Biochemist: The target is an EthD domain-containing protein from Actinomycetes: MAKGILLVESHPSSPERDAEFNEWYETVHMPEVLALDGFVSARRFRPVRPGEPYVAVYDIEADDVTAAAKGVFAAAKSGGFNMSDSMQFDPPPAMRILELTAEQSAP
The starting nanobody, numbered sequentially, is: QVQLVESGGGLVQAGDSLRLSCAASGRTESAEMLGWFRQAPGKERERVASIVVKTDRTDYADSVKGRFTISRDNAKRTLYLQMNTLKPEDTAVYYCAAFVDFSALYWGQGTQVTVSS

This is the structural model for those sequences.
Amino acid sequence: MAKGILLVESHPSSPERDAEFNEWYETVHMPEVLALDGFVSARRFRPVRPGEPYVAVYDIEADDVTAAAKGVFAAAKSGGFNMSDSMQFDPPPAMRILELTAEQSAP
Amino acid sequence: QVQLVESGGGLVQAGDSLRLSCAASGRTESAEMLGWFRQAPGKERERVASIVVKTDRTDYADSVKGRFTISRDNAKRTLYLQMNTLKPEDTAVYYCAAFVDFSALYWGQGTQVTVSS
Repeated sequence: MAKGILLVESHPSSPERDAEFNEWYETVHMPEVLALDGFVSARRFRPVRPGEPYVAVYDIEADDVTAAAKGVFAAAKSGGFNMSDSMQFDPPPAMRILELTAEQSAP
Repeated sequence: QVQLVESGGGLVQAGDSLRLSCAASGRTESAEMLGWFRQAPGKERERVASIVVKTDRTDYADSVKGRFTISRDNAKRTLYLQMNTLKPEDTAVYYCAAFVDFSALYWGQGTQVTVSS
């Protein structure tokens, strides 16, 4: 079993819709992604600097991390997500799939 | 693998109506959101209207609320923008767009709308 992440950067469609975007993301979207095979937990981060995106980090544990992460695209094709136009789609969310290669803890 | 072709643009006078069409082909069945955008000379492209495919929920830029209506015909794979009470400030190239497979944004080539006073 391998570990990795799906990292997603996204913006609200406008500053006025920031609260709507965060509520939808955290109460609707994140639970739907976490229901996919191999997704085990998630954390979400508010940008510190103006203009930067929100970041969601989904932890994945699977024999094939890339295949598990790509399950999000298969779910989208089958209509598995309740999307919201409070999320900006021009530009679209940026996604990266990353495998864990090292892990350390502070003493 | 999504192609979008806009039509219906042209030169009209202030107060006129115009209906834009966007014909979609390819893998448009998995689109999550569809939209109309516009770009006036010297300005950034802005969202005009959007529709969430699963629910048909629509949203509009404040500048067009009450005048423009987005709609679609699934059987014809066509997105529409009905533009009523046109103003000179609506002059722009209008683009349709499709957000597909949770990751990809596809654009048409655009259609020019010019509103004279």
All structures and binding effects here are computed, not measured.

Is the nanobody mutation pair G35E/F99L likely to strengthen binding?

Structural biologist: No, it probably weakens it greatly, and no reliable pose emerges. In the starting design, G35 in CDR1 grazes target F89, while F99 in CDR3 rests against target M87, F89, P92 and P93. A charged side chain may fit poorly beside that nonpolar patch, though the pair doesn't isolate the cause.

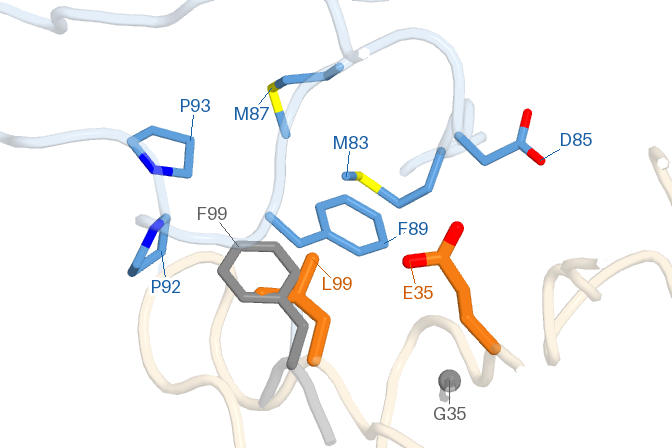
G35E/F99L near target M87, F89, P92 and P93, with old side chains gray, new ones orange and target residues blue. Dashes in these pictures mark polar contacts in a single prediction; only those that persist from model to model count as bonds in the text.

Biochemist: Consider F99V/S103G. Is it predicted to raise, lower or preserve binding?

Structural biologist: Preserve it, so the incumbent, our best design so far, stays. Valine keeps only target F89. Glycine at CDR3 position 103 gives up target F73, which binder F102 picks up while losing target M83. The loop seems to tolerate smaller residues here.

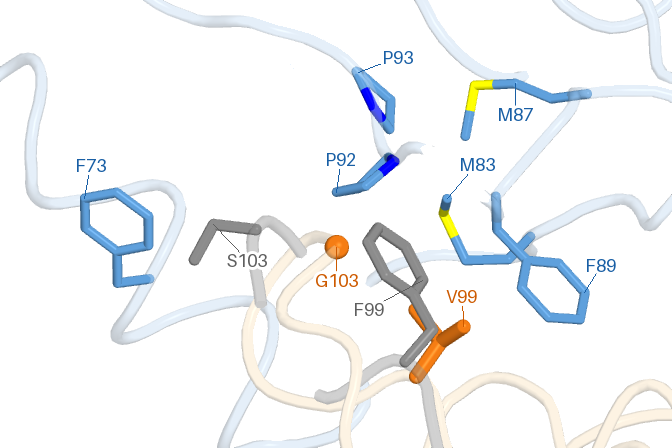
F99V/S103G with target F73, F89 and P92.

Biochemist: Describe the change in predicted affinity from F99L alone.

Structural biologist: It holds steady, and the mutation isn't kept. Leucine retains target F89 and P92 but loses M87 and P93, while binder A97 gains F89. That points to G35E as the likely trouble in the first mutant.

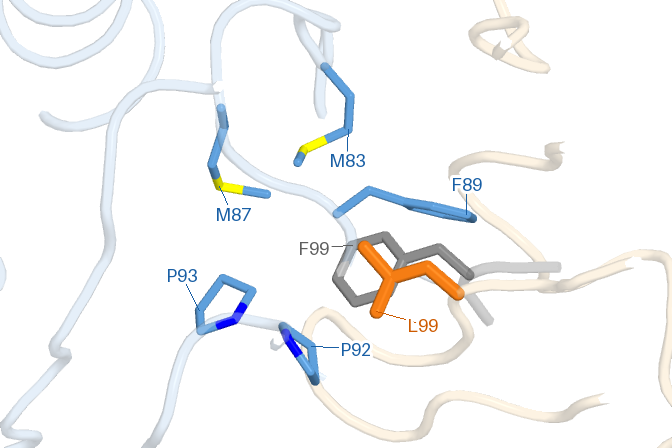
F99L with target M87, F89, P92 and P93.

Biochemist: Is E32V/D59Y likely to strengthen binding?

Structural biologist: No, it probably weakens it sharply, with no dependable pose. In the incumbent, E32 in CDR1 lies against target M83, and D59 in CDR2 forms a salt bridge with target R17. Tyrosine removes that charge and adds bulk, but either mutation could be responsible.

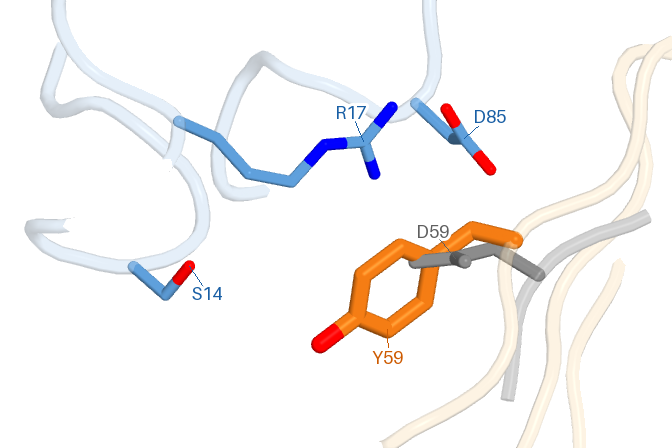
D59Y with target S14, R17 and D85.

Biochemist: Consider E32L/S103T. Does the prediction have binding rising, falling or holding?

Structural biologist: Rising, and this becomes the incumbent. L32 keeps target M83 and adds A76, nonpolar neighbours that plausibly suit leucine better than glutamate. T103 touches target F73, as serine did, and binder R57 gains a salt bridge with target D85. The two mutations share the credit.

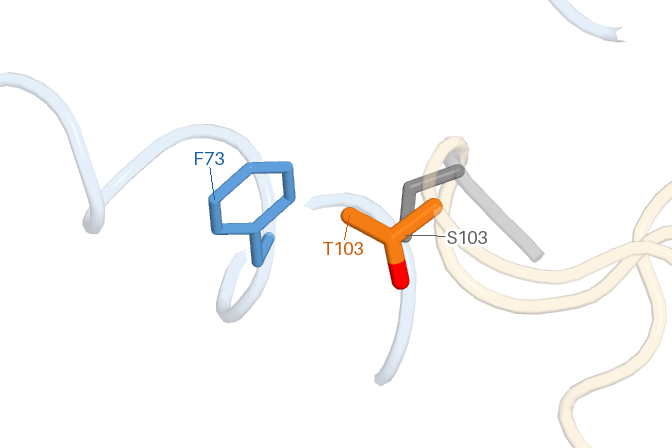
S103T beside target F73.

Biochemist: What change in predicted affinity comes with D59E/D101S?

Structural biologist: Essentially none, so the incumbent stays. E59 loses the bridge to target R17 and sits near the like charges of target E20 and D85. In CDR3, D101 lay against target K77, which serine only brushes. New contacts from binder L32 and M33 may compensate.

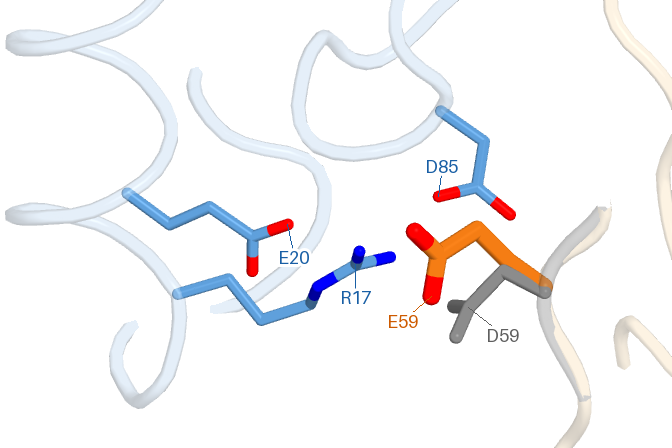
D59E with target R17, E20 and D85, the old binder laid onto the new pose.

Biochemist: Is F99L/D101L likely to strengthen binding?

Structural biologist: Yes, likely, and both are carried forward. L99 again holds target F89 and P92. L101 keeps target K77 and adds F73, while binder T103 shifts from F73 to target A94. An aromatic ring and lysine's hydrocarbon stem are plausible partners for leucine. F99L was neutral earlier, so the gain may need D101L.

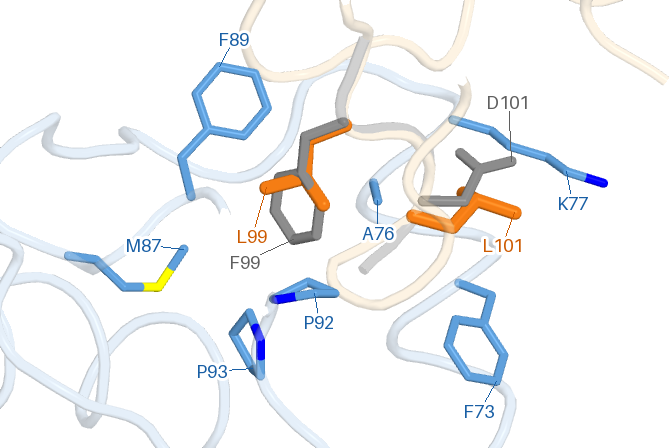
F99L/D101L with target F73, K77, F89 and P92.

Biochemist: Consider G35D/L99W. Should we expect higher, lower or unchanged binding?

Structural biologist: Far lower, without a trustworthy pose. Both positions border target F89 in the incumbent. Aspartate would bring charge where glycine had no side chain, and tryptophan may crowd the space leucine fills.

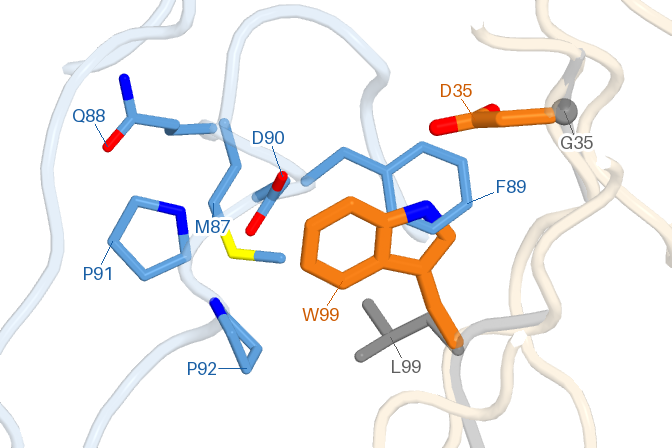
G35D/L99W near target F89 and P92, the mutant laid onto the earlier design's pose.

Biochemist: Describe what E29K/L32P does to predicted affinity.

Structural biologist: It falls steeply, and the pose is again uncertain. Binder E29 has no stable target contact, whereas L32 leans on target M83. Proline could disrupt that packing and distort CDR1, though the charge reversal may also matter.

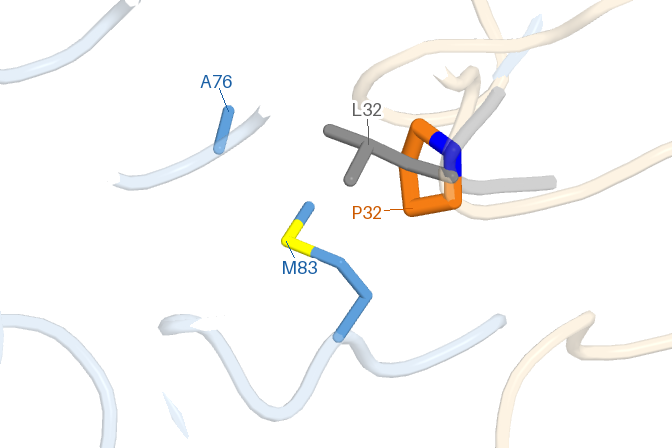
L32P near target A76 and M83, the mutant laid onto the earlier design's pose.

Biochemist: Is the reversion L99F likely to strengthen binding?

Structural biologist: No, it probably weakens it, so leucine stays. Phenylalanine regains target M87 and P93, but binder A97, L101 and F102 lose target F89, F73 and V72, respectively. Since the two residues were equivalent earlier, I infer that leucine's advantage depends on the altered residues around it.

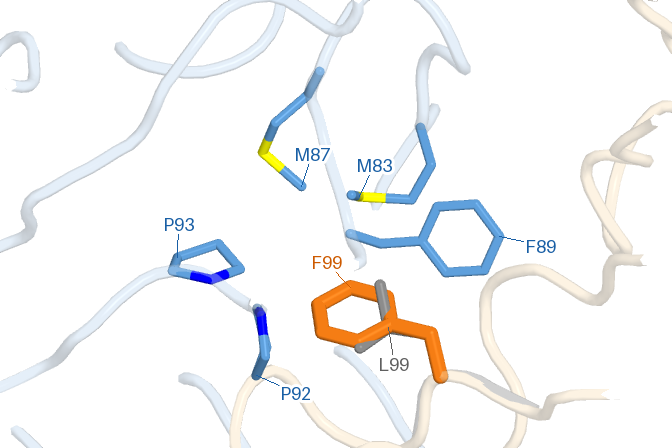
L99F with target M87, F89, P92 and P93.

Biochemist: Consider L34R/L101I. Does it raise, lower or preserve computed binding?

Structural biologist: It lowers it greatly, which the contacts hardly explain. Position 34 in CDR1 skims target F89 either way, and I101 keeps target F73 and K77. Binder L99 does lose target P92. Position 34 usually points into a nanobody's core, so arginine may disturb the fold.

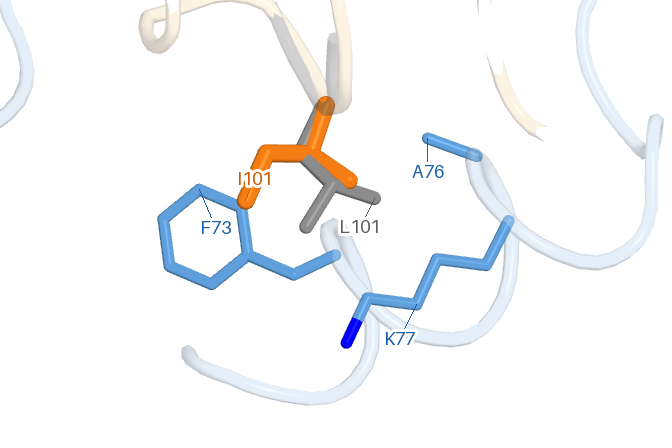
L101I with target F73, A76 and K77.

Biochemist: How does predicted affinity respond to G35Q/L101F?

Structural biologist: It drops a long way. Q35 brushes target D85 instead of F89, and F101 keeps target K77 but loses F73. Framework residue F37 also loses target F89 and D90. Every mutant replacing G35 has fared badly, suggesting little room there, though each carries a second mutation.

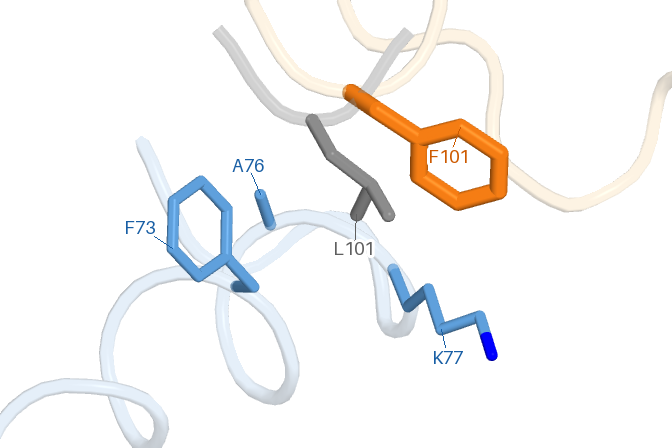
L101F with target F73, A76 and K77.

Biochemist: Is D59S/L99S likely to strengthen binding?

Structural biologist: No, it probably weakens it severely. S59 trades the salt bridge for a hydrogen bond to target R17, adding a backbone one to target D85. S99 keeps target F89 but loses P92, and binder R57 loses its bridge to D85. Valine was tolerated at 99 in another pair, so serine's polarity may matter more than its size.

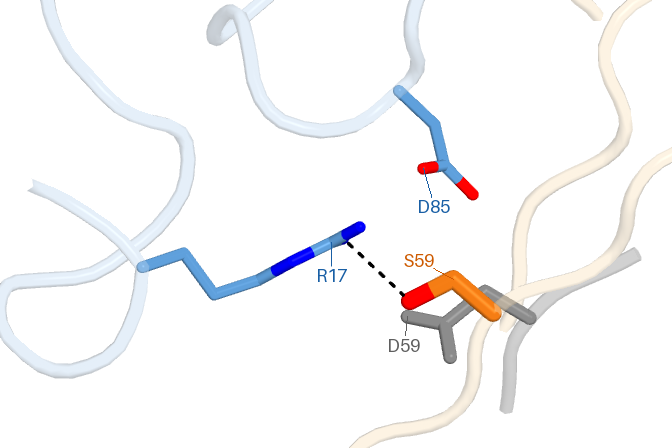
D59S with target R17 and D85.

Biochemist: Consider V52F/F102M. Is binding expected to rise, fall or hold?

Structural biologist: To fall drastically, with no convincing pose. In the incumbent, F102 nestles among target H29, V72, A76, F81, M83 and M95, and flexible methionine may fill that pocket less well. V52 in CDR2 touches target M83, where a ring could be too bulky.

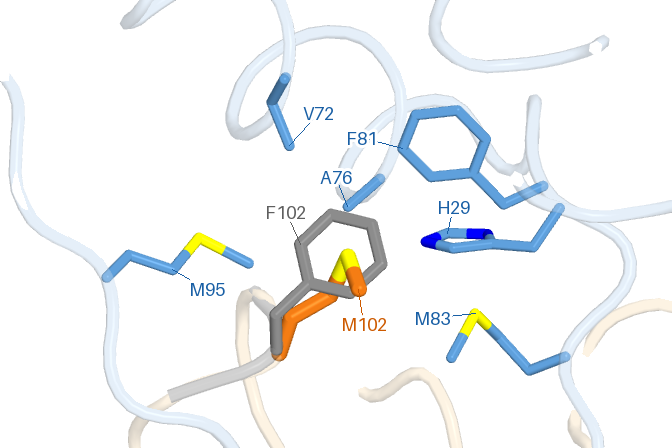
F102M with target H29, V72, A76, F81, M83 and M95.

Biochemist: Describe the change in predicted affinity from V52I.

Structural biologist: It rises, giving a new incumbent. Isoleucine keeps target M83 and reaches S84, even as binder R57 loses a salt bridge with target E20. The extra carbon apparently improves packing while preserving valine's branched shape.

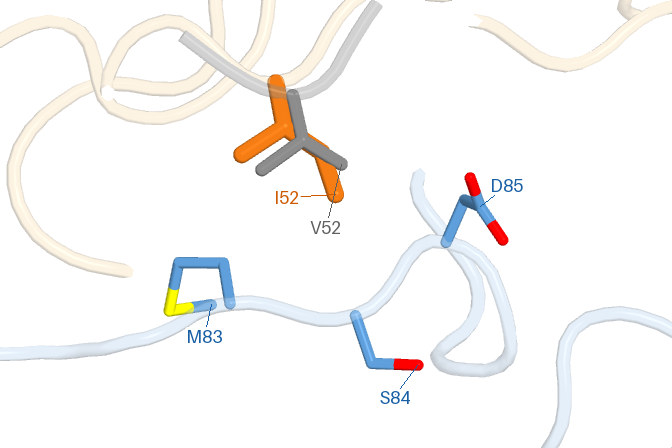
V52I with target M83, S84 and D85.

Biochemist: Is L32Y/D59S likely to strengthen binding?

Structural biologist: No, it probably weakens it greatly. Y32 retains target M83 but loses A76, and binder I52 slips off M83. S59 gives up the salt bridge and only grazes target R17 and D85. Both a poorer fit and the lost charge could contribute.

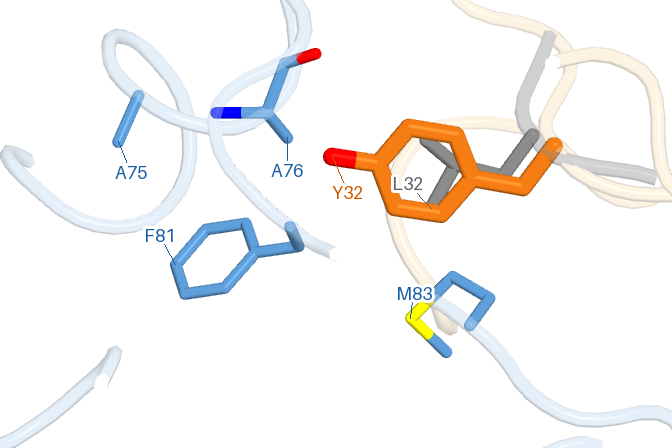
L32Y with target A76, F81 and M83.

Biochemist: Which design is best overall?

Structural biologist: The one carrying E32L/V52I/F99L/D101L/S103T, predicted to bind far better than the start, with a confidently modelled interface: QVQLVESGGGLVQAGDSLRLSCAASGRTESALMLGWFRQAPGKERERVASIIVKTDRTDYADSVKGRFTISRDNAKRTLYLQMNTLKPEDTAVYYCAALVLFTALYWGQGTQVTVSS

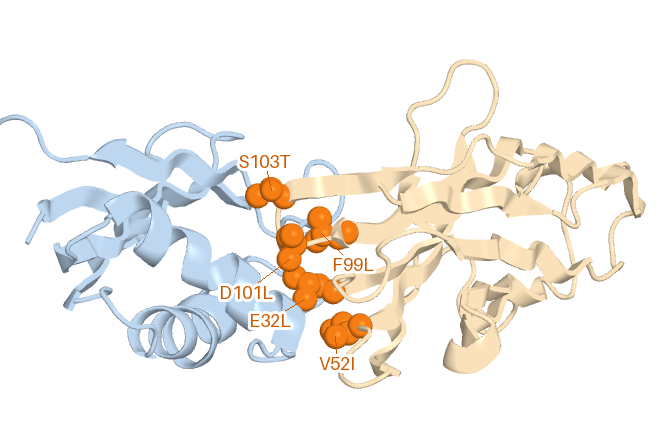
The final complex, target pale blue and binder pale orange, with changed side chains as orange spheres.

Biochemist: What does this target want from a binder?

Structural biologist: The predictions favor well-fitted nonpolar side chains on two patches. On the first, binder F102 fills the pocket around target V72, A76, M83 and M95. Nearby, L32 and I52 cover target M83, L101 meets target F73 and K77, and T103 touches target A94 and M95. On the second, around target F89 and P92, leucine is favored at binder position 99 in this context, supported by M33, F37, A97 and L105.

For polar contacts, the favored design keeps binder K54 hydrogen-bonded to target N82 and the G79 backbone, R57 paired with target D85, and an acid at 59 near target R17.

The predictions argue against replacing binder G35 or F102, losing the acid at 59, or introducing arginine at 34, proline at 32, serine or tryptophan at 99, or aromatic rings at 32, 52 or 101. Those warnings come from double mutants, so individual blame remains uncertain.